A binder for this site has to cover small and nonpolar side chains on exposed strands and loops while finding partners for the arginines and backbone polar groups around them. The target is a RelE/ParE family toxin of a type II toxin-antitoxin system, from an uncultured Sphingomonas species.

Target sequence: MSGSDEYGIAFTPAARGDLREIARFMAGVRGNDDATALVRSINDHVMALRTFPLRGAVPEEAHDMQNRSFRQLVHLDYQIVYTVAAKTVVVLLIADGRRDMQALLHERGLALDLAPDP

The starting design is a helical minibinder of 91 residues: MSKILKAFKKWIKELIEEYYEDKDISKEEFKAILAAYIKIFVEDYEEYKEEDEDDEEEEDVKIFFLKLAENIYDLDDEEFEVFIKLLKKLA

The two are predicted to dock like this:
């Protein structure tokens, strides 16, 4: 209804890299047209958050950290993890759902544990 | 606590590198991403803070970044560039 109530959208450097990696893999497997269509589809799904930013669920991997600011969407077997700050949805990572999400969150500093291992 | 600050500094370093080296991130996007990083940092700090530690230096860093987040959208272009140089020194 009101355009002034829409949230901004931003992708972190890591999330932008995730999207590039997804596109590169799809282009190698199914060609550039399919890669472009996939990227566009993921981006369109993210853009829907401008009017409904908290529709994503809290990821299971973040539940036990007592930090529940993270949300996720699932689109075409991809998990899109984001947070909301100020009036902007900030996408933190995008991963194929078959990947080890706990390991990815840890590598990105988004999941802290009791005994970090360098 | 040092793990939380280490992660935050890494995120800031990567953001600054992307902004200056590849020019893929707009100034508006930089500010939004930084606000998100500060939010996560503050939430992690409050959750994992040990009550018996008087780490005045880490608390001062938290307060500094909270004030920056409140004002980052009000910086003009000159102030923004000074701010980026300060962030580079901290990361």
């Amino acid at each position: 209804m009101s355009g002034s109530d829409e949230y901004g959208i931003a992708f972190t450097p890591a999330a932008r890299g995730d999207l590039r990696e997804i596109a590169r893999f799809m282009a190698g497997v199914r060609g550039n047209d399919d890669a472009t269509a996939l990227v566009r589809s993921i981006n369109d799904h993210v853009m829907a958050l401008r009017t409904f930013p908290l529709r994503g669920a809290v990821p299971e991997e973040a539940h036990d950290m007592q930090n529940r600011s993270f949300r996720q969407l699932v689109h075409l077997d991809y998990q899109i993890v984001y947070t909301v700050a100020a009036k902007t949805v900030v996408v933190l990572l995008i991963a194929d759902g078959r990947r080890d999400m706990q390991a990815l969150l840890h590598e990105r500093g988004l999941a802290l544990d009791l005994a970090p291992d360098p | 606590m040092s793990k939380i600050l280490k992660a935050f500094k890494k995120w800031i370093k990567e953001l600054i590198e992307e902004y200056y080296e590849d020019k893929d991130i707009s100034k508006e996007e930089f500010k939004a991403i930084l606000a998100a990083y500060i939010k996560i940092f503050v939430e992690d700090y409050e959750e994992y803070k040990e009550e018996d530690e008087d780490d005045e230096e880490e608390e001062d860093v938290k307060i500094f970044f909270l004030k920056l987040a409140e004002n980052i959208y009000d910086l003009d272009d000159e102030e923004f560039e000074v701010f980026i140089k300060l962030l580079k020194k901290l990361a």

All structures and outcomes here are computed predictions of the interface, untested by experiment. Each round mutates the working design, meaning the best so far, and is compared with it.

Round 1 tries L15F/E18D/Y48F. Binder Leu15 and Glu18 rest on target Pro13, Glu18 also pairs with target Arg16, and Tyr48 grazes target Met65 and Leu112. The variant underperforms badly in silico, with no reliable placement on the target. A bulkier ring and a shorter acid may both fit poorly around the proline.

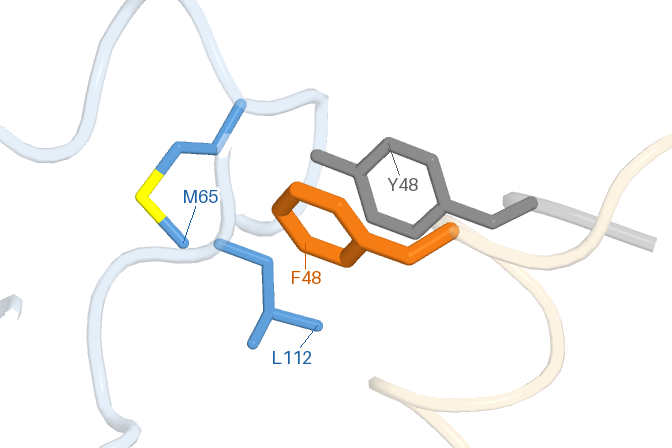
Y48F near target Met65 and Leu112, overlaid on the earlier pose, with the old side chain gray, the new one orange and target residues blue. The close-ups each come from a single predicted structure, whose polar contacts are dashed; the discussion ignores those that don't recur across predictions.

Round 2 is I4F/Y37N/I40V/E47M. In that order, the original residues contact target Leu112, Thr12, the Phe70 and Leu92 pair, and, faintly, Gln66. This set underperforms by a wide margin, and its binding mode is uncertain. Shrinking binder positions 37 and 40 plausibly leaves nonpolar surface uncovered.

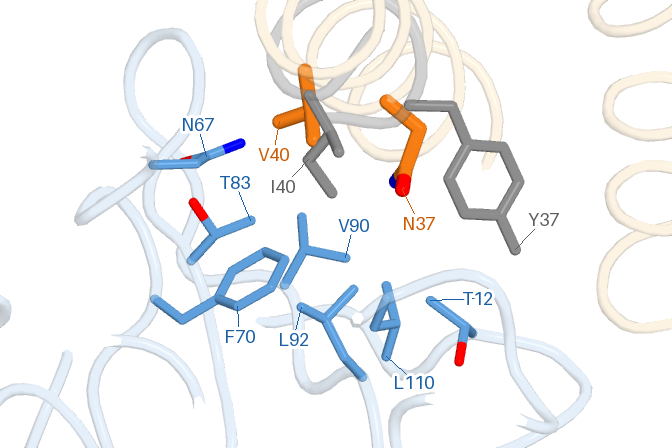
I40V/Y37N overlaid on the earlier pose, near target Thr12, Phe70 and Leu92.

In round 3, D24S/E29G/I40E/E43R replaces two partners of target Arg16, the isoleucine on target Phe70 and Leu92, and a hydrogen bond to target Ser69. It underperforms severely. No trustworthy complex emerges, perhaps because a salt bridge is lost while a charge lands on a hydrophobic patch.

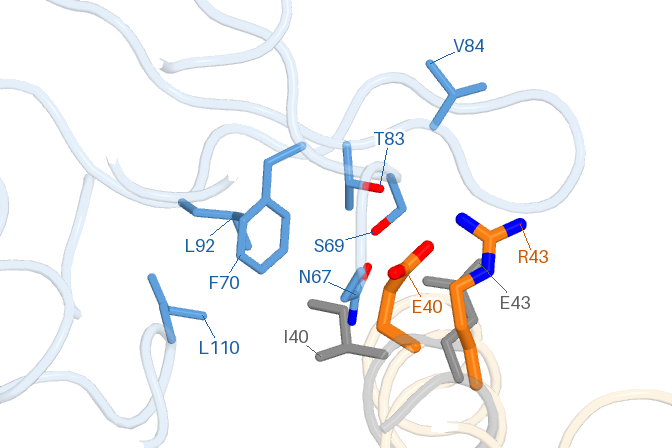
I40E/E43R overlaid on the earlier pose, near target Ser69, Phe70 and Leu92.

Round 4 brings W11T/E14F/A36H. Binder Trp11 hydrogen-bonds to the target's Arg108 backbone and covers its Gly109 and Leu110, Glu14 brushes target Pro13, and Ala36 sits on target Val90. The result greatly underperforms and cannot be placed with confidence. Losing the broad indole or crowding the alanine's site could each be responsible.

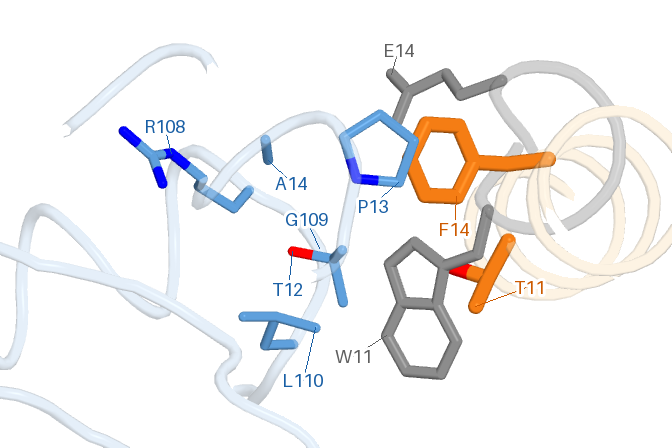
W11T/E14F with target Pro13, Arg108, Gly109 and Leu110.

Round 5 tests A7I/E18D/D24I/E43S. Binder Ala7 skims target Gly109, Glu18 and Asp24 engage target Arg16, and Glu43 bonds to target Ser69. The variant underperforms. Binder Asp18 and Ile24 hold no lasting contact, while Ile7 and Ser43 only graze the target. Weaker engagement of the arginine is a possible cause.

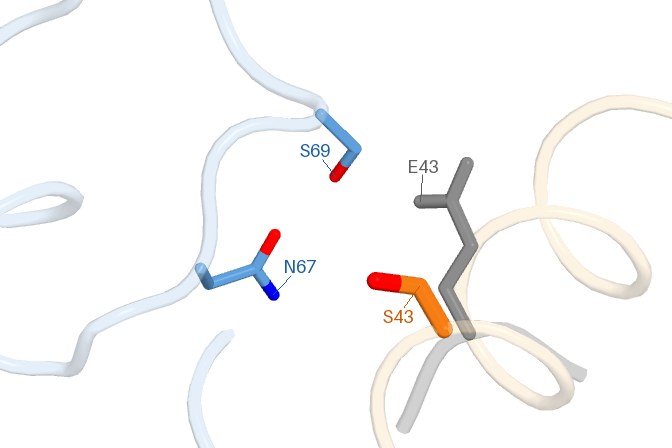
E43S with target Asn67 and Ser69.

W11T/A35Y/D44S, in round 6, changes the tryptophan over target Gly109 and Leu110, an alanine just reaching target Ala85, and an aspartate against target Leu112. It underperforms in silico, although binder Tyr35 now lies on target Ala85 and Ala86 and Ser44 bonds to target Asn67. Binder Thr11 scarcely reaches the target, which may outweigh those gains.

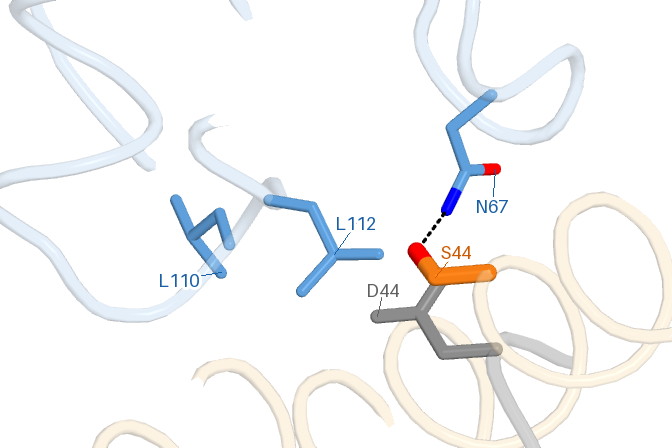
D44S with target Asn67, Leu110 and Leu112.

Round 7 applies K10R/E14D/A32K/D44E. Binder Lys10 and Glu14 lightly touch target Glu107 and Pro13, while Ala32 and Asp44 lean on target Thr88 and Leu112. The combination underperforms heavily, leaving no dependable pose. Lysine may be too long for the space at binder position 32.

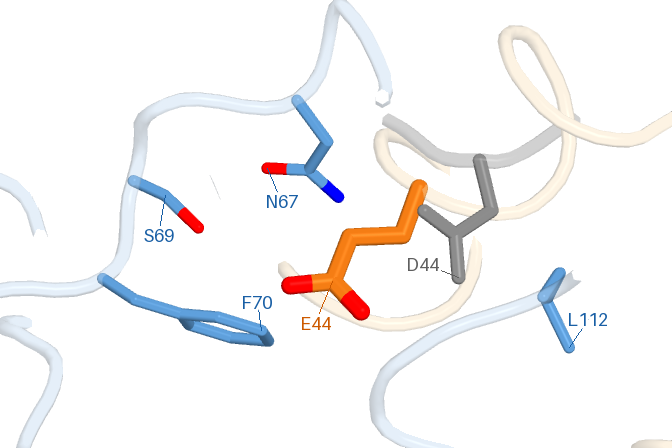
D44E overlaid on the earlier pose, near target Asn67, Phe70 and Leu112.

Round 8 makes K3R/A7I/D44N. Binder Lys3 has no stable partner, Ala7 skims target Gly109, and Asp44 meets target Leu112. This variant outperforms the start in silico and becomes the working design. Binder Arg3 bonds to the target's His106 backbone, Ile7 presses on target Gly109, and Asn44 bonds to that glycine's backbone while keeping the leucine contact. Unlike a carboxylate, an amide can donate a hydrogen bond, which probably suits this loop, though any of the three mutations may contribute.

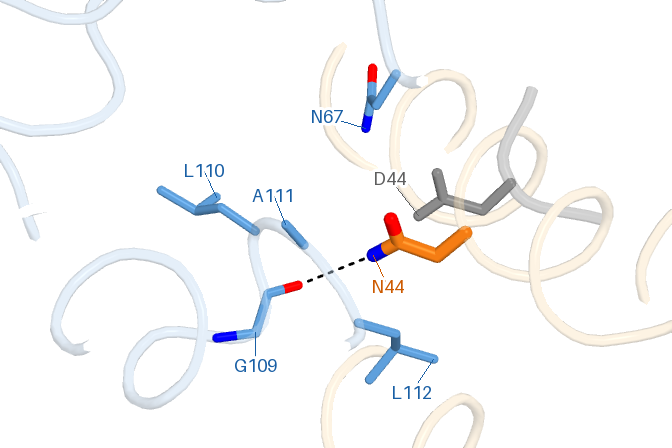
D44N with target Gly109, Leu110 and Leu112.

Round 9 tries D24I/A35M/E51K/E79G. Binder Asp24 now only grazes target Arg16, Ala35 grazes target Ala85 and Ala86, and neither glutamate has a steady contact. The set outperforms the working design, and all four mutations are kept. Binder Ile24 and Met35 remain marginal, and Lys51 brushes target Asp113. Elsewhere, binder Tyr19 settles on target Pro13 and Arg16, and Glu47 on target Leu112. The mutated residues' own contacts explain little, so the benefit may be indirect.

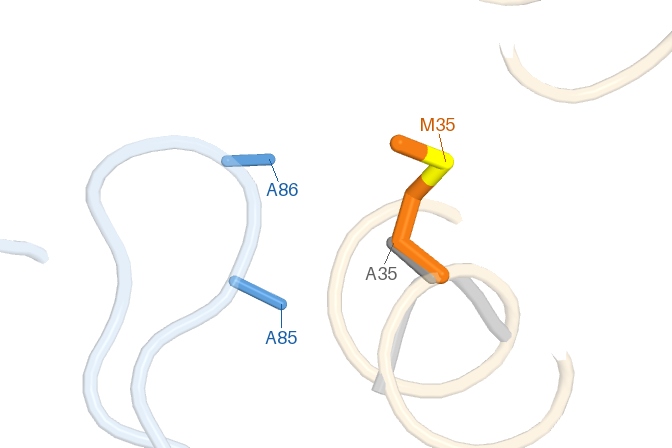
A35M with target Ala85 and Ala86.

Round 10 is A36M/K39T/Y73I. Binder Ala36 and Tyr73 rest on target Val90 and Ala86, while Lys39 touches target Ser69 and bonds to target Thr83 and the Val84 backbone. The variant underperforms sharply and has no credible docking. Methionine may crowd the strands, and threonine is probably too short to replace the lysine's bonds.

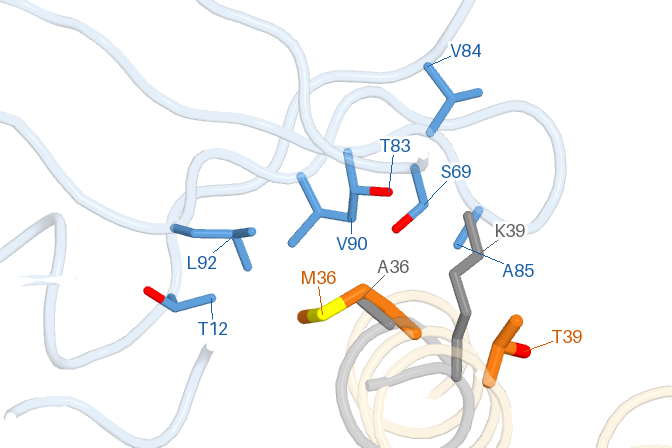
A36M/K39T overlaid on the earlier pose, near target Thr83, Val84 and Val90.

In round 11, I4V/N44L/E47L alters three residues that touch target Leu112, including the asparagine bonded to target Gly109. It underperforms. Binder Val4 loses contact, Leu44 lies on target Leu110 and Ala111, and Leu47 meets target Gln66 and Leu112. Nonpolar packing apparently fails to make up for the lost backbone bond and the shorter side chain at position 4.

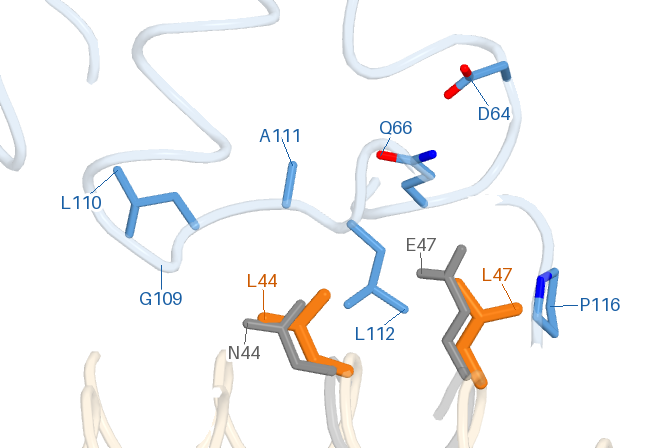
N44L/E47L with target Gln66, Leu110, Ala111 and Leu112.

Round 12 introduces K6R/E43S/D54Y. Of the old residues, only binder Glu43 has a steady contact, its hydrogen bond to target Ser69. The variant outperforms the working design and takes its place. Binder Arg6 and Tyr54 find no regular partner, and Ser43 merely brushes target Arg68, but that arginine gains a hydrogen bond to binder Asn44 and a salt bridge with binder Glu47. The smaller serine may make room for it. Three of round 5's mutations are now carried forward, which casts suspicion on the fourth, E18D, without isolating it.

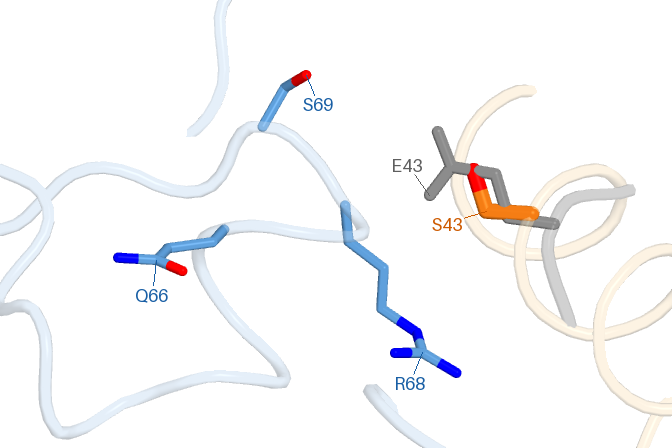
E43S with target Gln66, Arg68 and Ser69.

Round 13 tests I33L/A36Y/K39Y/Y48L. Binder Ile33 spans target Ala10, Phe11 and Thr12, Ala36 meets target Val90, Lys39 bonds to target Thr83 and Val84, and Tyr48 has no lasting contact. The design underperforms drastically, with its position unresolved. Two new aromatic rings likely keep the helix from approaching the strands.

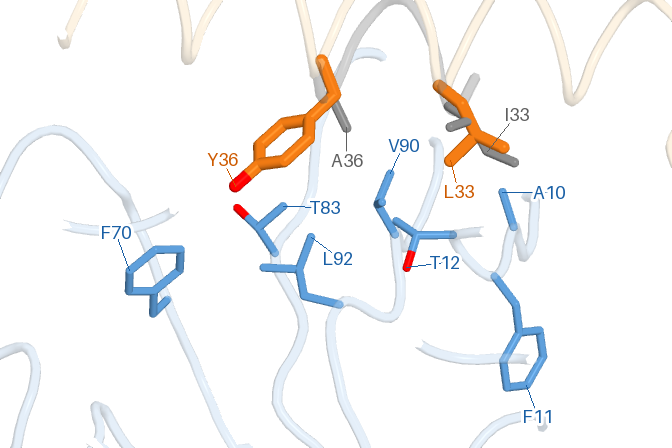
I33L/A36Y with target Ala10, Phe11, Thr12 and Val90.

Round 14 applies I7H/L15V/Y19F. Binder Ile7 by now just grazes target Gly109, Leu15 lies on target Pro13, and Tyr19 covers target Pro13 and Arg16. In silico it underperforms by a long way. Binder His7 gains a bond to the glycine's backbone and Val15 keeps the proline, but Phe19 loses the arginine and Trp11 loses its packing on target Gly109 and Leu110. The histidine may gain its bond at the tryptophan's expense.

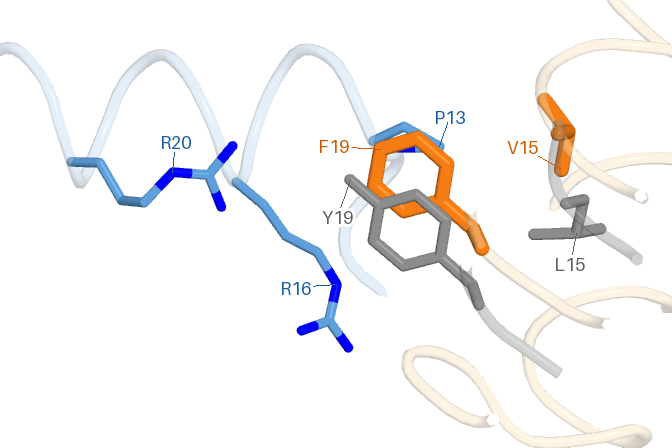
Y19F/L15V with target Pro13, Arg16 and Arg20.

E29G/I33F/Y73F, in round 15, changes the salt bridge to target Arg16, the isoleucine across target Ala10 to Thr12, and the tyrosine on target Ala86. It greatly underperforms. Binder Phe33 extends to target Pro13 and Val90 and Phe73 keeps its contact, but Gly29 has none, and binder Leu15 and Tyr19 lose their packing. The missing bridge, or displacement of the first helix by the larger ring, could explain this.

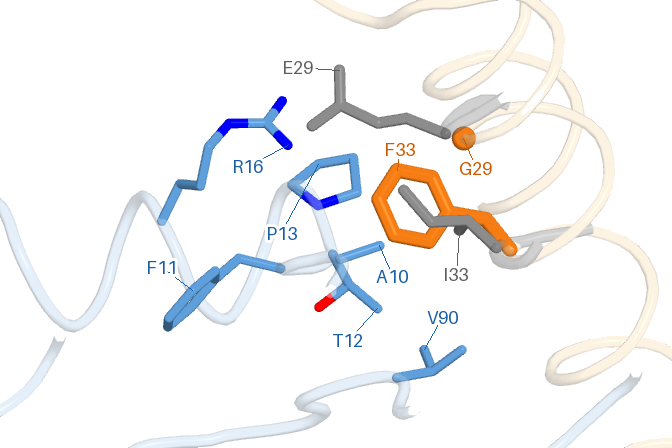
I33F/E29G with target Phe11, Pro13, Arg16 and Val90.

Round 16 makes I7M/Y19W/Y37F/I40Y. Binder Ile7 skims target Gly109, Tyr19 covers target Pro13 and Arg16, Tyr37 brushes target Thr12 and Pro13, and Ile40 nestles against target Phe70, Leu92 and Leu110. The variant underperforms severely and yields no reliable complex. Tyrosine may overfill the space that isoleucine fits.

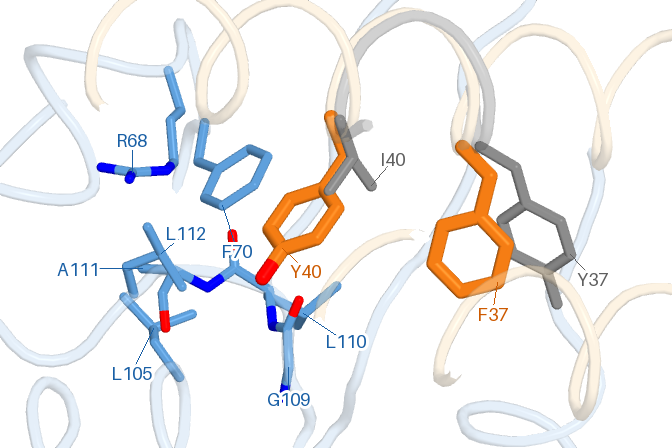
I40Y/Y37F overlaid on the earlier pose, near target Arg68, Phe70 and Leu110.

Round 17 is Y19I/E29Y/A36M/K51M. Binder Tyr19 and Glu29 share target Arg16, Ala36 sits on target Val90, and Lys51 grazes target Leu114 and Ala115. It underperforms by a large margin. Binder Ile19 keeps the tyrosine's contacts, Tyr29 turns to target Gly8 and Ala10, Met36 to target Thr83 and Ala85, and Met51 rests on target Leu114. The salt bridge is gone, and binder Lys39 loses its hydrogen bonds, possibly because Met36 intrudes.

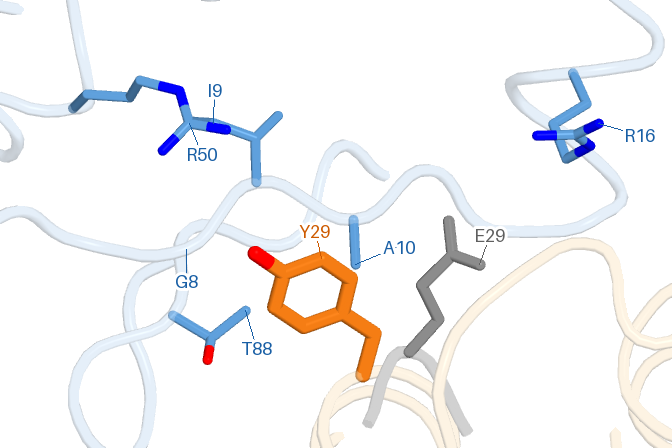
E29Y with target Gly8, Ala10 and Arg16.

Round 18 tries R3L/L15K/A32P. Binder Arg3 now only lightly touches target His106 and Glu107, while Leu15 and Ala32 rest on target Pro13 and Thr88. The set underperforms badly, with no convincing placement. Proline may distort the binder's second helix, and lysine brings charge to a nonpolar contact.

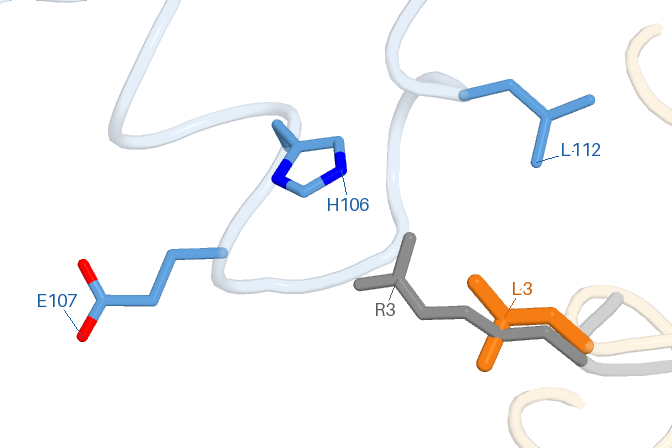
R3L overlaid on the earlier pose, near target His106, Glu107 and Leu112.

The best design is the one from round 12, which far outperforms the start in silico and has a confidently predicted interface. It carries K3R/K6R/A7I/D24I/A35M/E43S/D44N/E51K/D54Y/E79G.

Final sequence: MSRILRIFKKWIKELIEEYYEDKIISKEEFKAILMAYIKIFVSNYEEYKEKDEYDEEEEDVKIFFLKLAENIYDLDDEGFEVFIKLLKKLA

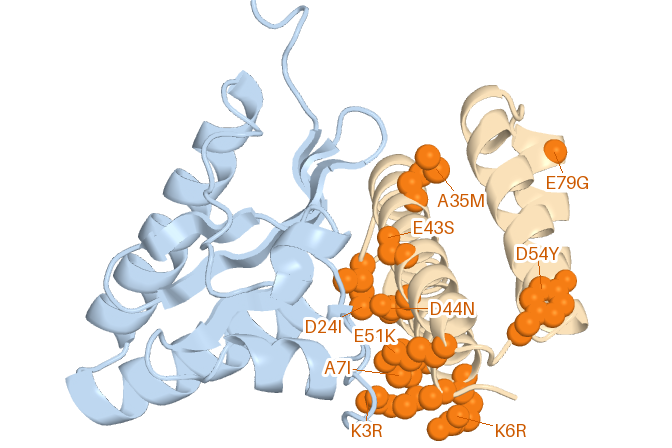
The final complex, with the target pale blue, the binder pale orange and side chains that differ from the start as orange spheres.

For this target, the predictions favor a closely fitted second helix, though mutations always come in groups and each position's role is inferred. That helix needs small residues at binder positions 32 and 36, against target Thr88 and Val90. It needs isoleucine at 33, across target Ala10 to Thr12, and at 40, against target Phe70, Leu92 and Leu110. On the binder's first helix, the favored set is Ile4 on target Leu112, Trp11 over target Gly109 and Leu110, and Leu15 and Tyr19 around target Pro13.

Around this core, the predictions favor specific polar partners: binder Glu29 for target Arg16, Lys39 for target Thr83 and the Val84 backbone, Asn44 for the target's Gly109 backbone and Arg68, and Glu47 for that same arginine, with a small serine nearby at 43. They argue against adding bulk at binder positions 32 and 36, resizing or charging position 40, shrinking Trp11, and trading these polar partners for extra nonpolar contact.